The target is an HTH araC/xylS-type domain-containing protein from Paenibacillus flagellatus.

Target sequence: MHLLVQELRPSAHRPSVADVFEAVKTHLEQEFAQDVKVRDLADKFAISATYLRRLFLQRLGMTPKHYLQQVRNEHACRYLTYTGMSMKDVARACGYADEFHFSKAFRRMNGRSPSDYRLHASAARSERMITAPTSGGPA

Starting minibinder: GKERRERRERRRERILRKLINKFLALLFEIDNEGGEEAFEEKFIKEFGLLFDEKNFEKLLKILKKFNFTEEVIEKVKSIYEKYMAKKKKQ

Co-folded model of the target and the binder:
Amino acid sequence: MHLLVQELRPSAHRPSVADVFEAVKTHLEQEFAQDVKVRDLADKFAISATYLRRLFLQRLGMTPKHYLQQVRNEHACRYLTYTGMSMKDVARACGYADEFHFSKAFRRMNGRSPSDYRLHASAARSERMITAPTSGGPA
Amino acid sequence: GKERRERRERRRERILRKLINKFLALLFEIDNEGGEEAFEEKFIKEFGLLFDEKNFEKLLKILKKFNFTEEVIEKVKSIYEKYMAKKKKQ
Repeated sequence: MHLLVQELRPSAHRPSVADVFEAVKTHLEQEFAQDVKVRDLADKFAISATYLRRLFLQRLGMTPKHYLQQVRNEHACRYLTYTGMSMKDVARACGYADEFHFSKAFRRMNGRSPSDYRLHASAARSERMITAPTSGGPA
Repeated sequence: GKERRERRERRRERILRKLINKFLALLFEIDNEGGEEAFEEKFIKEFGLLFDEKNFEKLLKILKKFNFTEEVIEKVKSIYEKYMAKKKKQ
């Protein structure tokens, strides 16, 4: 509890317009598992939804919604790699409505099912441990 | 009442998920950028405040609840034991 509060304590200064993009991007990276609506996001940072969309297109080449989905996908990959959580629980942890929506979105973004991804991630980790070169010198 | 208890549990779950997401991001970063020494250093930096007997036991319970792989659990235990051994020498 205390550690999480310290990690979430932002700077006291209110960001400028350029800093607003970075603040919104950071917010999406921290709150991706919640029901994030672009309008509420724009309101939180005192800008219009249209301006927010334009900032993201200019800086990242994608919309805020698309970036949110990318963040969710990255986290899903990590859950699949490092945990044995059920697909239902992974979907919930990453902010998807249910396992069906998760699986569909995951296939679209990764070209394979979540289950297949997990199987290949496990195999890749075992191979890396066996064949990975050791660094020189004592470890 | 019931609504207050449910709101408190949702808040606690949200906080736990944020902790887990930060831990997963650290694991992923290390697997892509560094080795075991980089993981140890960053892990202590991010989670070193949990390195006492009571808080570390809670961390392990959380990792097991989220069904983290045995490899990850053992790596985290190894880091903790190494840290505590160094602290004891001082």

All structures and binding outcomes here are computed predictions, not measurements.

The first variant is Leu24→Trp, and predicted affinity is lower. In the starting design, which is the baseline, Leu24 on the binder's first helix rests against the target's Arg78, Tyr79 and Tyr82. With tryptophan, the model finds no reliable binding arrangement, perhaps because the indole is too bulky for that space.

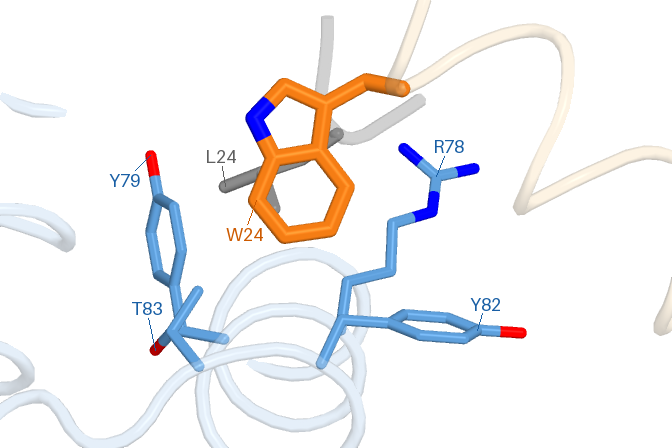
Leu24→Trp beside target Arg78, Tyr79, Tyr82 and Thr83, with the old side chain gray, the new one orange and the target's residues blue. The close-ups each come from a single predicted structure, whose polar contacts are dashed; some don't hold up in repeat predictions, and the text doesn't count them.

Asp31→Leu gives a large predicted loss. Asp31, further along the same helix, touches and hydrogen-bonds to the target's Tyr82. Leucine's side chain cannot form that bond, which may contribute, but the modelled complex is too uncertain to tell.

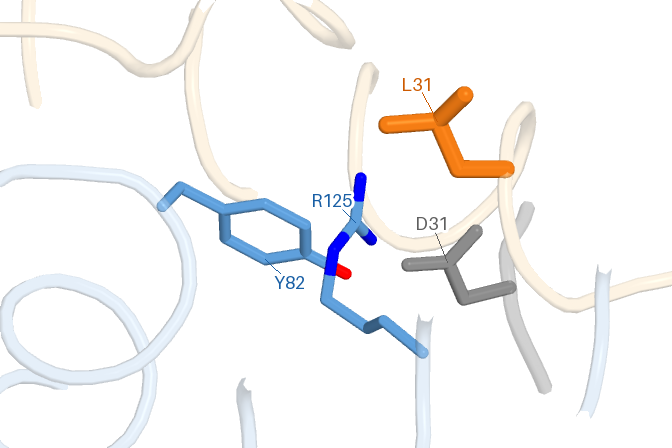
Asp31→Leu laid onto the earlier pose, near target Tyr82 and Arg125.

With Phe66→Met, Asn67→Ser and Phe68→Tyr, the binder ranks much worse. Phe66, ending its third helix, lies against target Met85. In the following loop, Asn67 hydrogen-bonds to the backbone of target Gly84, and Phe68 contacts target Tyr82 and Thr83. The variant has no dependable placement, and any of these edits could be responsible.

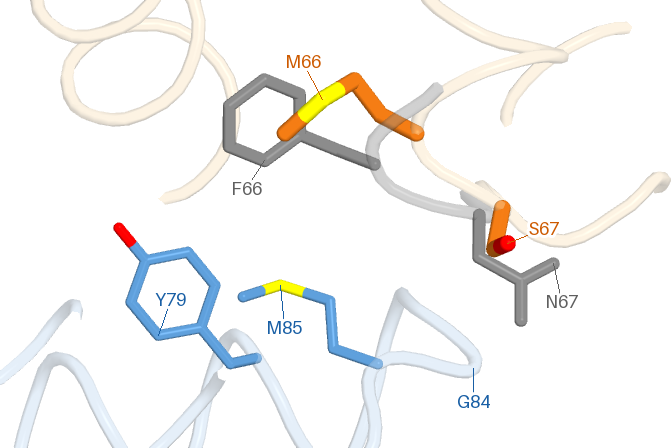
Asn67→Ser and Phe66→Met, with target Tyr79, Gly84 and Met85.

Leu24→Val, Glu37→Trp and Glu46→Tyr are expected to hurt badly. The glutamates, on the binder's second helix, have no lasting target contact, so suspicion falls on valine, which is shorter than leucine and less suited to a helix. The predicted complex is too doubtful to confirm that.

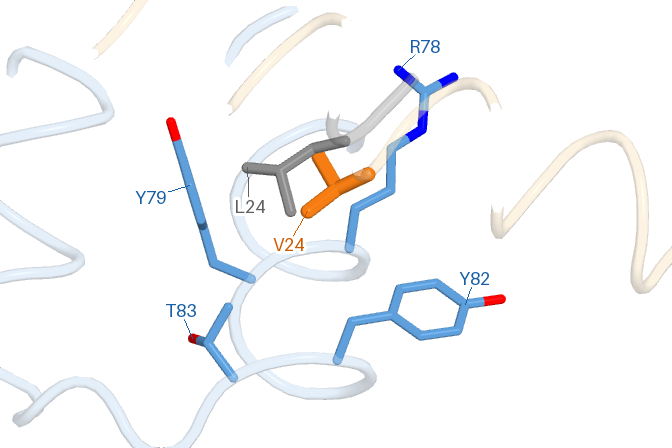
Leu24→Val facing target Arg78, Tyr79, Tyr82 and Thr83.

Lys18→Arg, Leu19→Phe and Lys22→Val leave predicted affinity about level. On the first helix, Lys18's salt bridge to target Glu31 gives way to an arginine that only grazes target Gln30, while positions 19 and 22 stay out of contact. The backbone of binder Phe28 gains a hydrogen bond to target Tyr82, so the salt bridge may be either minor or compensated for.

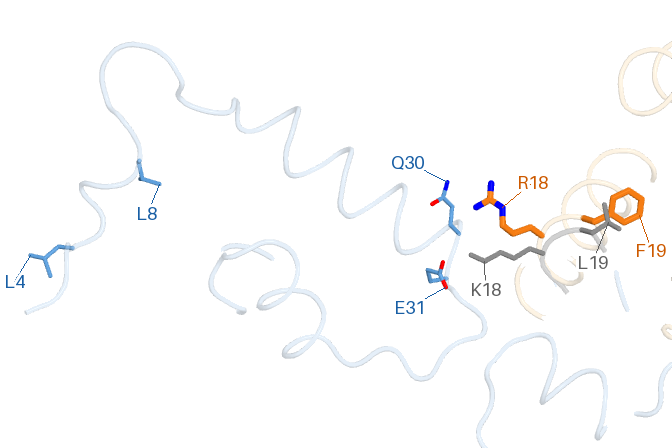
Lys18→Arg and Leu19→Phe, with target Leu4, Leu8, Gln30 and Glu31.

Leu24→Val, Asp31→Glu and Phe66→Met make the design far less likely to bind, by the model. All three positions touch the target in the baseline, and the variant finds no convincing fit. Both the valine and the methionine appeared in earlier losses, but neither has been tested alone.

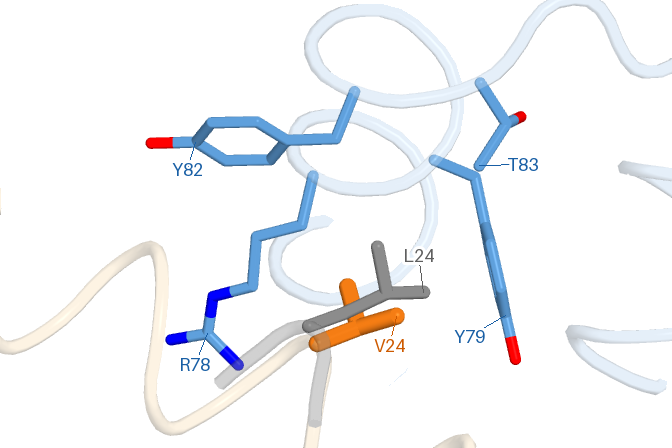
Leu24→Val against target Arg78, Tyr79, Tyr82 and Thr83.

Thr69→Glu ranks about the same. This binder loop residue keeps its backbone-to-backbone hydrogen bond with target Tyr82, while its other contact moves from Tyr82 to target Arg125. A bond between main chains needs no particular side chain, which may explain the tolerance.

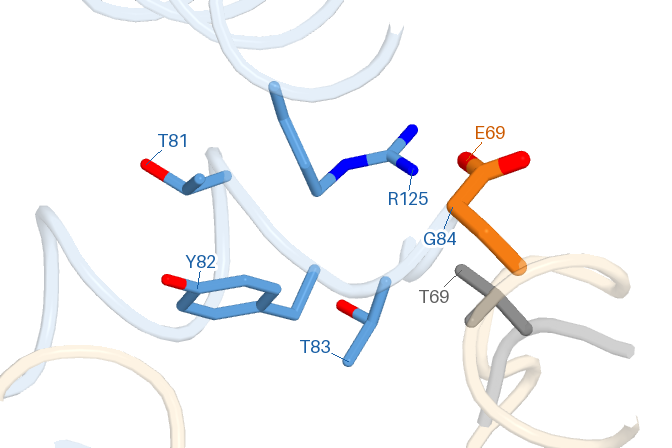
Thr69→Glu among target Thr81, Tyr82, Thr83, Gly84 and Arg125.

Asp31→Val, Asn67→Lys and Phe68→Val bring no real predicted change. The binder shifts: Val31 leaves the interface, Val68 only brushes target Tyr82 and Thr83, and Lys67 keeps the main-chain bond to target Gly84 while reaching Met85. Binder Ala25 and Thr69 settle against target Arg78 and Thr83, respectively. Asp31's hydrogen bond thus seems dispensable in this combination.

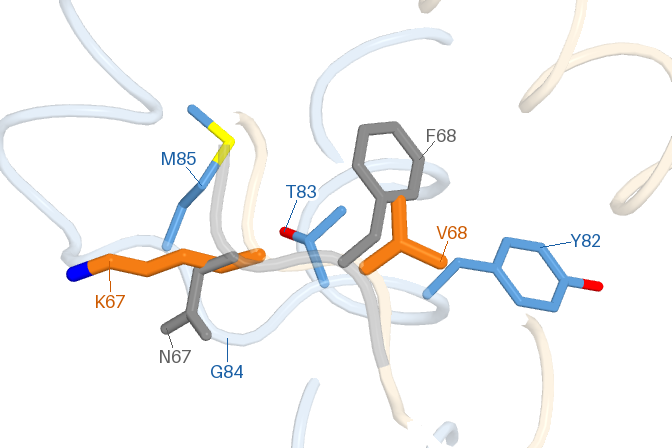
Asn67→Lys and Phe68→Val along target Tyr82, Thr83, Gly84 and Met85.

Asn67→Lys alone is a predicted gain and becomes the baseline. Lysine gives up asparagine's side-chain hydrogen bond to target Gly84 but keeps the main-chain one, and Val72 on the binder's fourth helix now meets target Tyr82. The loop may seat better, though the contacts don't fully explain the gain.

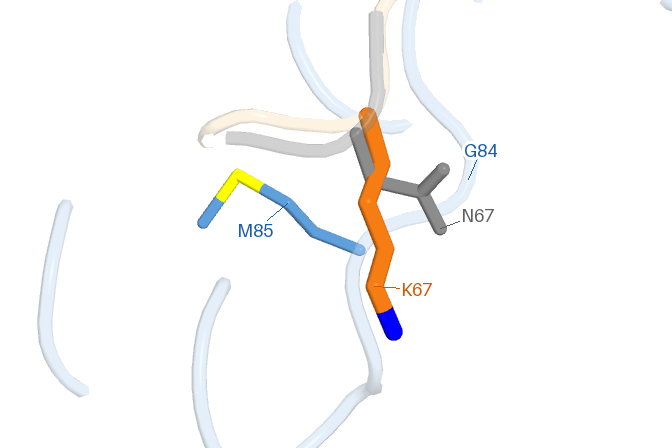
Asn67→Lys next to target Gly84 and Met85.

Predicted affinity is much lower with Asn21→Ala, Ala25→Lys and Asp31→Val, all on the first helix. Ala21 still touches target Phe32 but loses the contact with target His75 and the hydrogen bond to Tyr79. Lys25 leans on target Arg78. Val31 stays against target Tyr82 without hydrogen-bonding to it, and picks up target Arg128 through contact and a backbone bond. The lost bonds to the tyrosines are plausible causes.

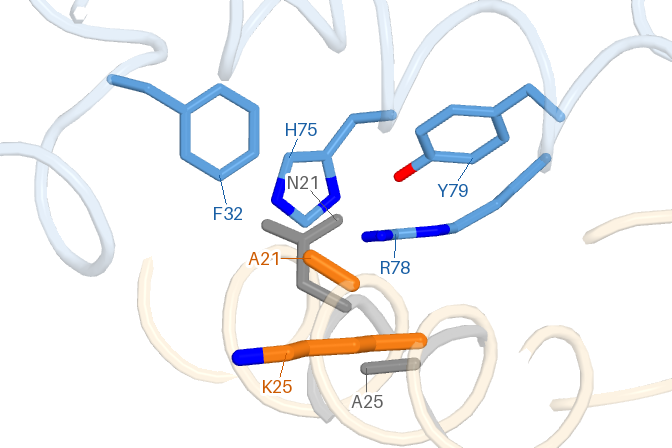
Asn21→Ala and Ala25→Lys, with target Phe32, His75, Arg78 and Tyr79.

Leu24→Arg, Phe66→Leu and Lys67→Arg rank far worse. The model cannot place this binder with any certainty. Putting a positive charge where leucine sat against target Arg78 and the tyrosines looks unfavorable, although the edits facing target Gly84 and Met85 could also contribute.

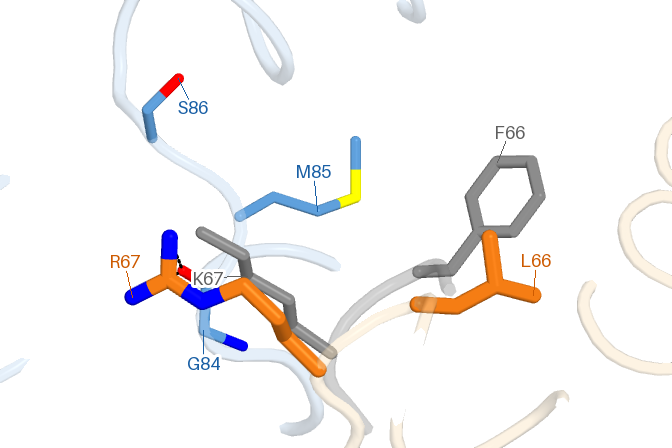
Lys67→Arg and Phe66→Leu by target Gly84, Met85 and Ser86.

On its own, Ala25→Lys is expected to make little difference. Alanine hardly reaches target Arg78, whereas lysine lies against it, with like charges perhaps offsetting the added contact. This points to Asn21→Ala, Asp31→Val or the combination as the cause of that earlier loss.

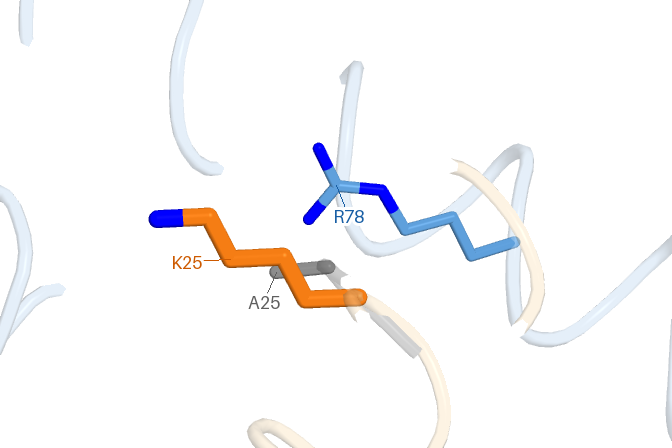
Ala25→Lys beside target Arg78.

Glu3→Gly, Phe68→Val and Lys75→His are expected to help, and the baseline takes all three. Position 3 stays clear of the target, Val68 keeps only a light touch on target Tyr82 and Thr83, and the binder's new His75, on its fourth helix, reaches target Met129.

As the binder shifts, its Ala25 meets target Arg78, Lys67 meets target Met85, and Phe28's backbone bonds to target Tyr82. Binder Ile20, Asn21 and Leu24 lose touch with target Tyr79, Phe32 and Arg78, respectively. A smaller residue at 68 may permit this reseating, but no edit can be credited alone.

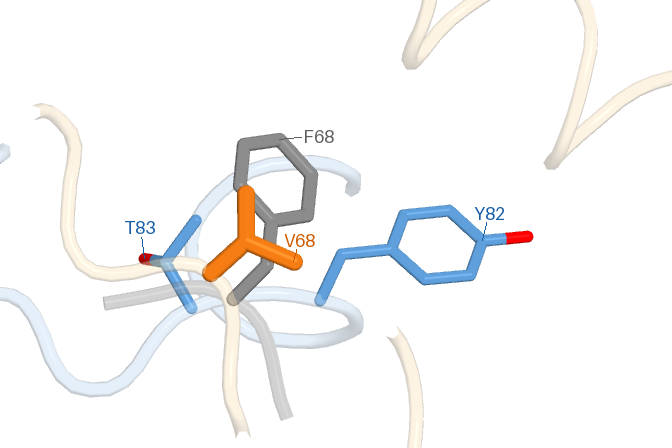
Phe68→Val near target Tyr82 and Thr83, with the old binder laid onto the new pose.

Leu24→Trp, Phe28→Leu and Phe47→Leu produce a large predicted loss. The variant, which has no trustworthy pose, repeats the tryptophan that hurt before and removes the ring lying against target Arg78 and Tyr82. Phe47, on the second helix, makes no steady contact, so any effect there is probably indirect.

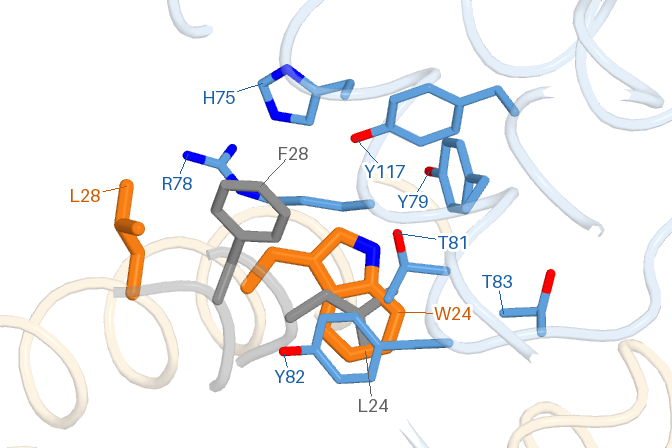
Leu24→Trp and Phe28→Leu, with target residues including Arg78, Tyr79 and Tyr82.

With Gly1→Ser, Leu27→Tyr and Phe28→His, predicted affinity is higher, and this becomes the baseline. Ser1 stays off the interface. On the first helix, Tyr27 keeps leucine's contact with target Tyr82, loses the backbone bond to it, and hydrogen-bonds to target Arg125. His28 lies against target Arg78 and Tyr82 as phenylalanine did, but now bonds to Tyr82 through its side chain instead of its backbone.

The pose moves too. Binder Leu24 regains target Arg78, and Asp31 gains contact with target Tyr82 and a salt bridge to Arg125, while Lys67 loses a salt bridge to target Asp89 and Val72 leaves target Arg125. Rings with polar groups plausibly suit this tyrosine- and arginine-rich surface, though the edits' shares are unknown.

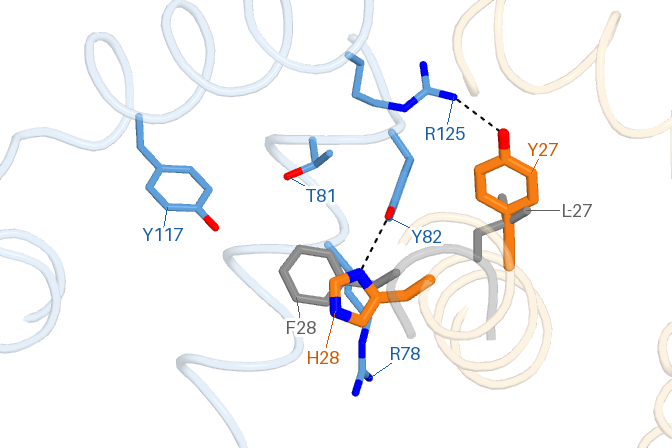
Phe28→His and Leu27→Tyr, with target Arg78, Thr81, Tyr82, Tyr117 and Arg125.

Thr69→Lys, Glu70→Pro and Ser78→Ala rank level with the baseline. In a shifted pose, Lys69 keeps the main-chain bond to target Tyr82 and adds hydrogen bonds to target Ser122 and the backbone of Thr81, while binder Phe66 meets target Met85. The two edits on the fourth helix stay out of contact. The contacts don't show why the extra bonds bring no benefit.

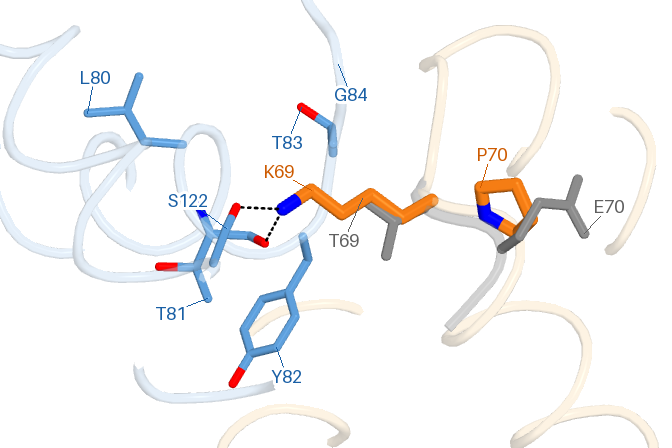
Thr69→Lys and Glu70→Pro, with target residues including Thr81, Tyr82 and Ser122.

Asn21→Tyr, Asp31→Tyr and Val68→Met leave the binder much less likely to bind, by the model. Tyr21 spreads over target Phe32, His75 and Tyr79, trading the hydrogen bond to Tyr79 for one to the backbone of target Ala93, and Met68 touches target Thr83. Tyr31 contacts target Tyr82 and Arg125 but loses aspartate's hydrogen bond to Tyr82 and its salt bridges to Arg125 and Arg128. The binder shifts, and its Tyr27 no longer bonds to target Arg125. Added bulk apparently fails to replace these polar interactions.

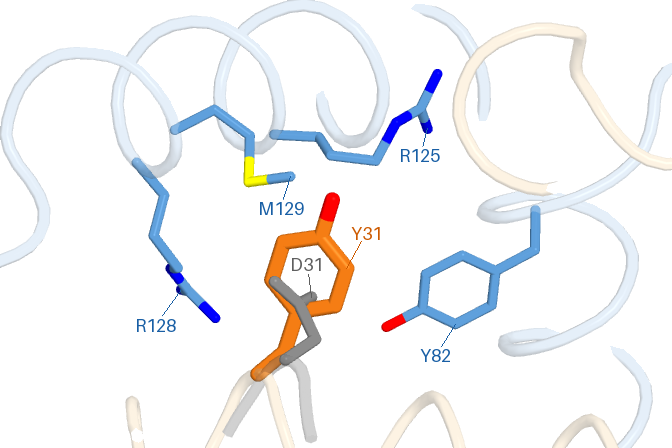
Asp31→Tyr among target Tyr82, Arg125, Arg128 and Met129.

The best design overall carries Gly1→Ser, Glu3→Gly, Leu27→Tyr, Phe28→His, Asn67→Lys, Phe68→Val and Lys75→His. It ranks far better than the start, and its interface is predicted with confidence.

Final minibinder: SKGRRERRERRRERILRKLINKFLALYHEIDNEGGEEAFEEKFIKEFGLLFDEKNFEKLLKILKKFKVTEEVIEHVKSIYEKYMAKKKKQ

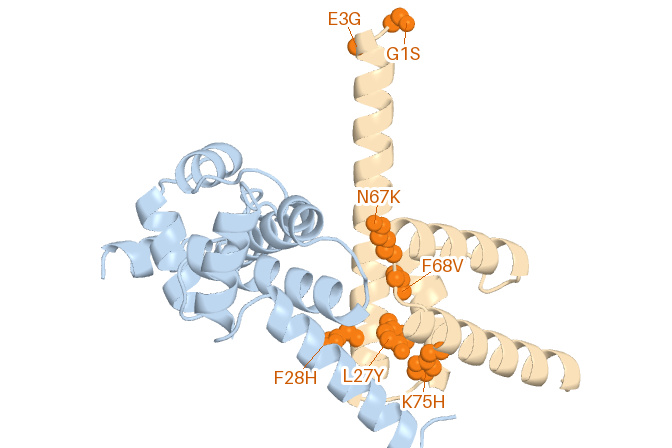
The final complex, with the target pale blue, the binder pale orange and side chains that differ from the start as orange spheres.

The predictions favor a binder that surrounds the target's Tyr82. On the binder's first helix, that means leucine at 24 against target Arg78, Tyr79 and Tyr82, rings able to hydrogen-bond at 27 and 28, and aspartate at 31, which in the final design bonds to Tyr82 and pairs with target Arg125 and Arg128. Asn21 adds a hydrogen bond to target Tyr79.

In the binder's loop, the predictions favor keeping the main-chain bonds from 67 to target Gly84 and from 69 to target Tyr82, with lysine at 67. Position 69 tolerates either charge, and valine can serve at 68. Nearby, binder Val72 touches target Tyr82 and Glu71 pairs with target Arg125.

The main thing to avoid is replacing Leu24: every variant with tryptophan, valine or arginine there ranks worse, though only tryptophan is tested alone. Hydrophobic replacements for Asp31 are usually expected to hurt, and edits at Asn21 or Phe66 appear only in combinations with large predicted losses.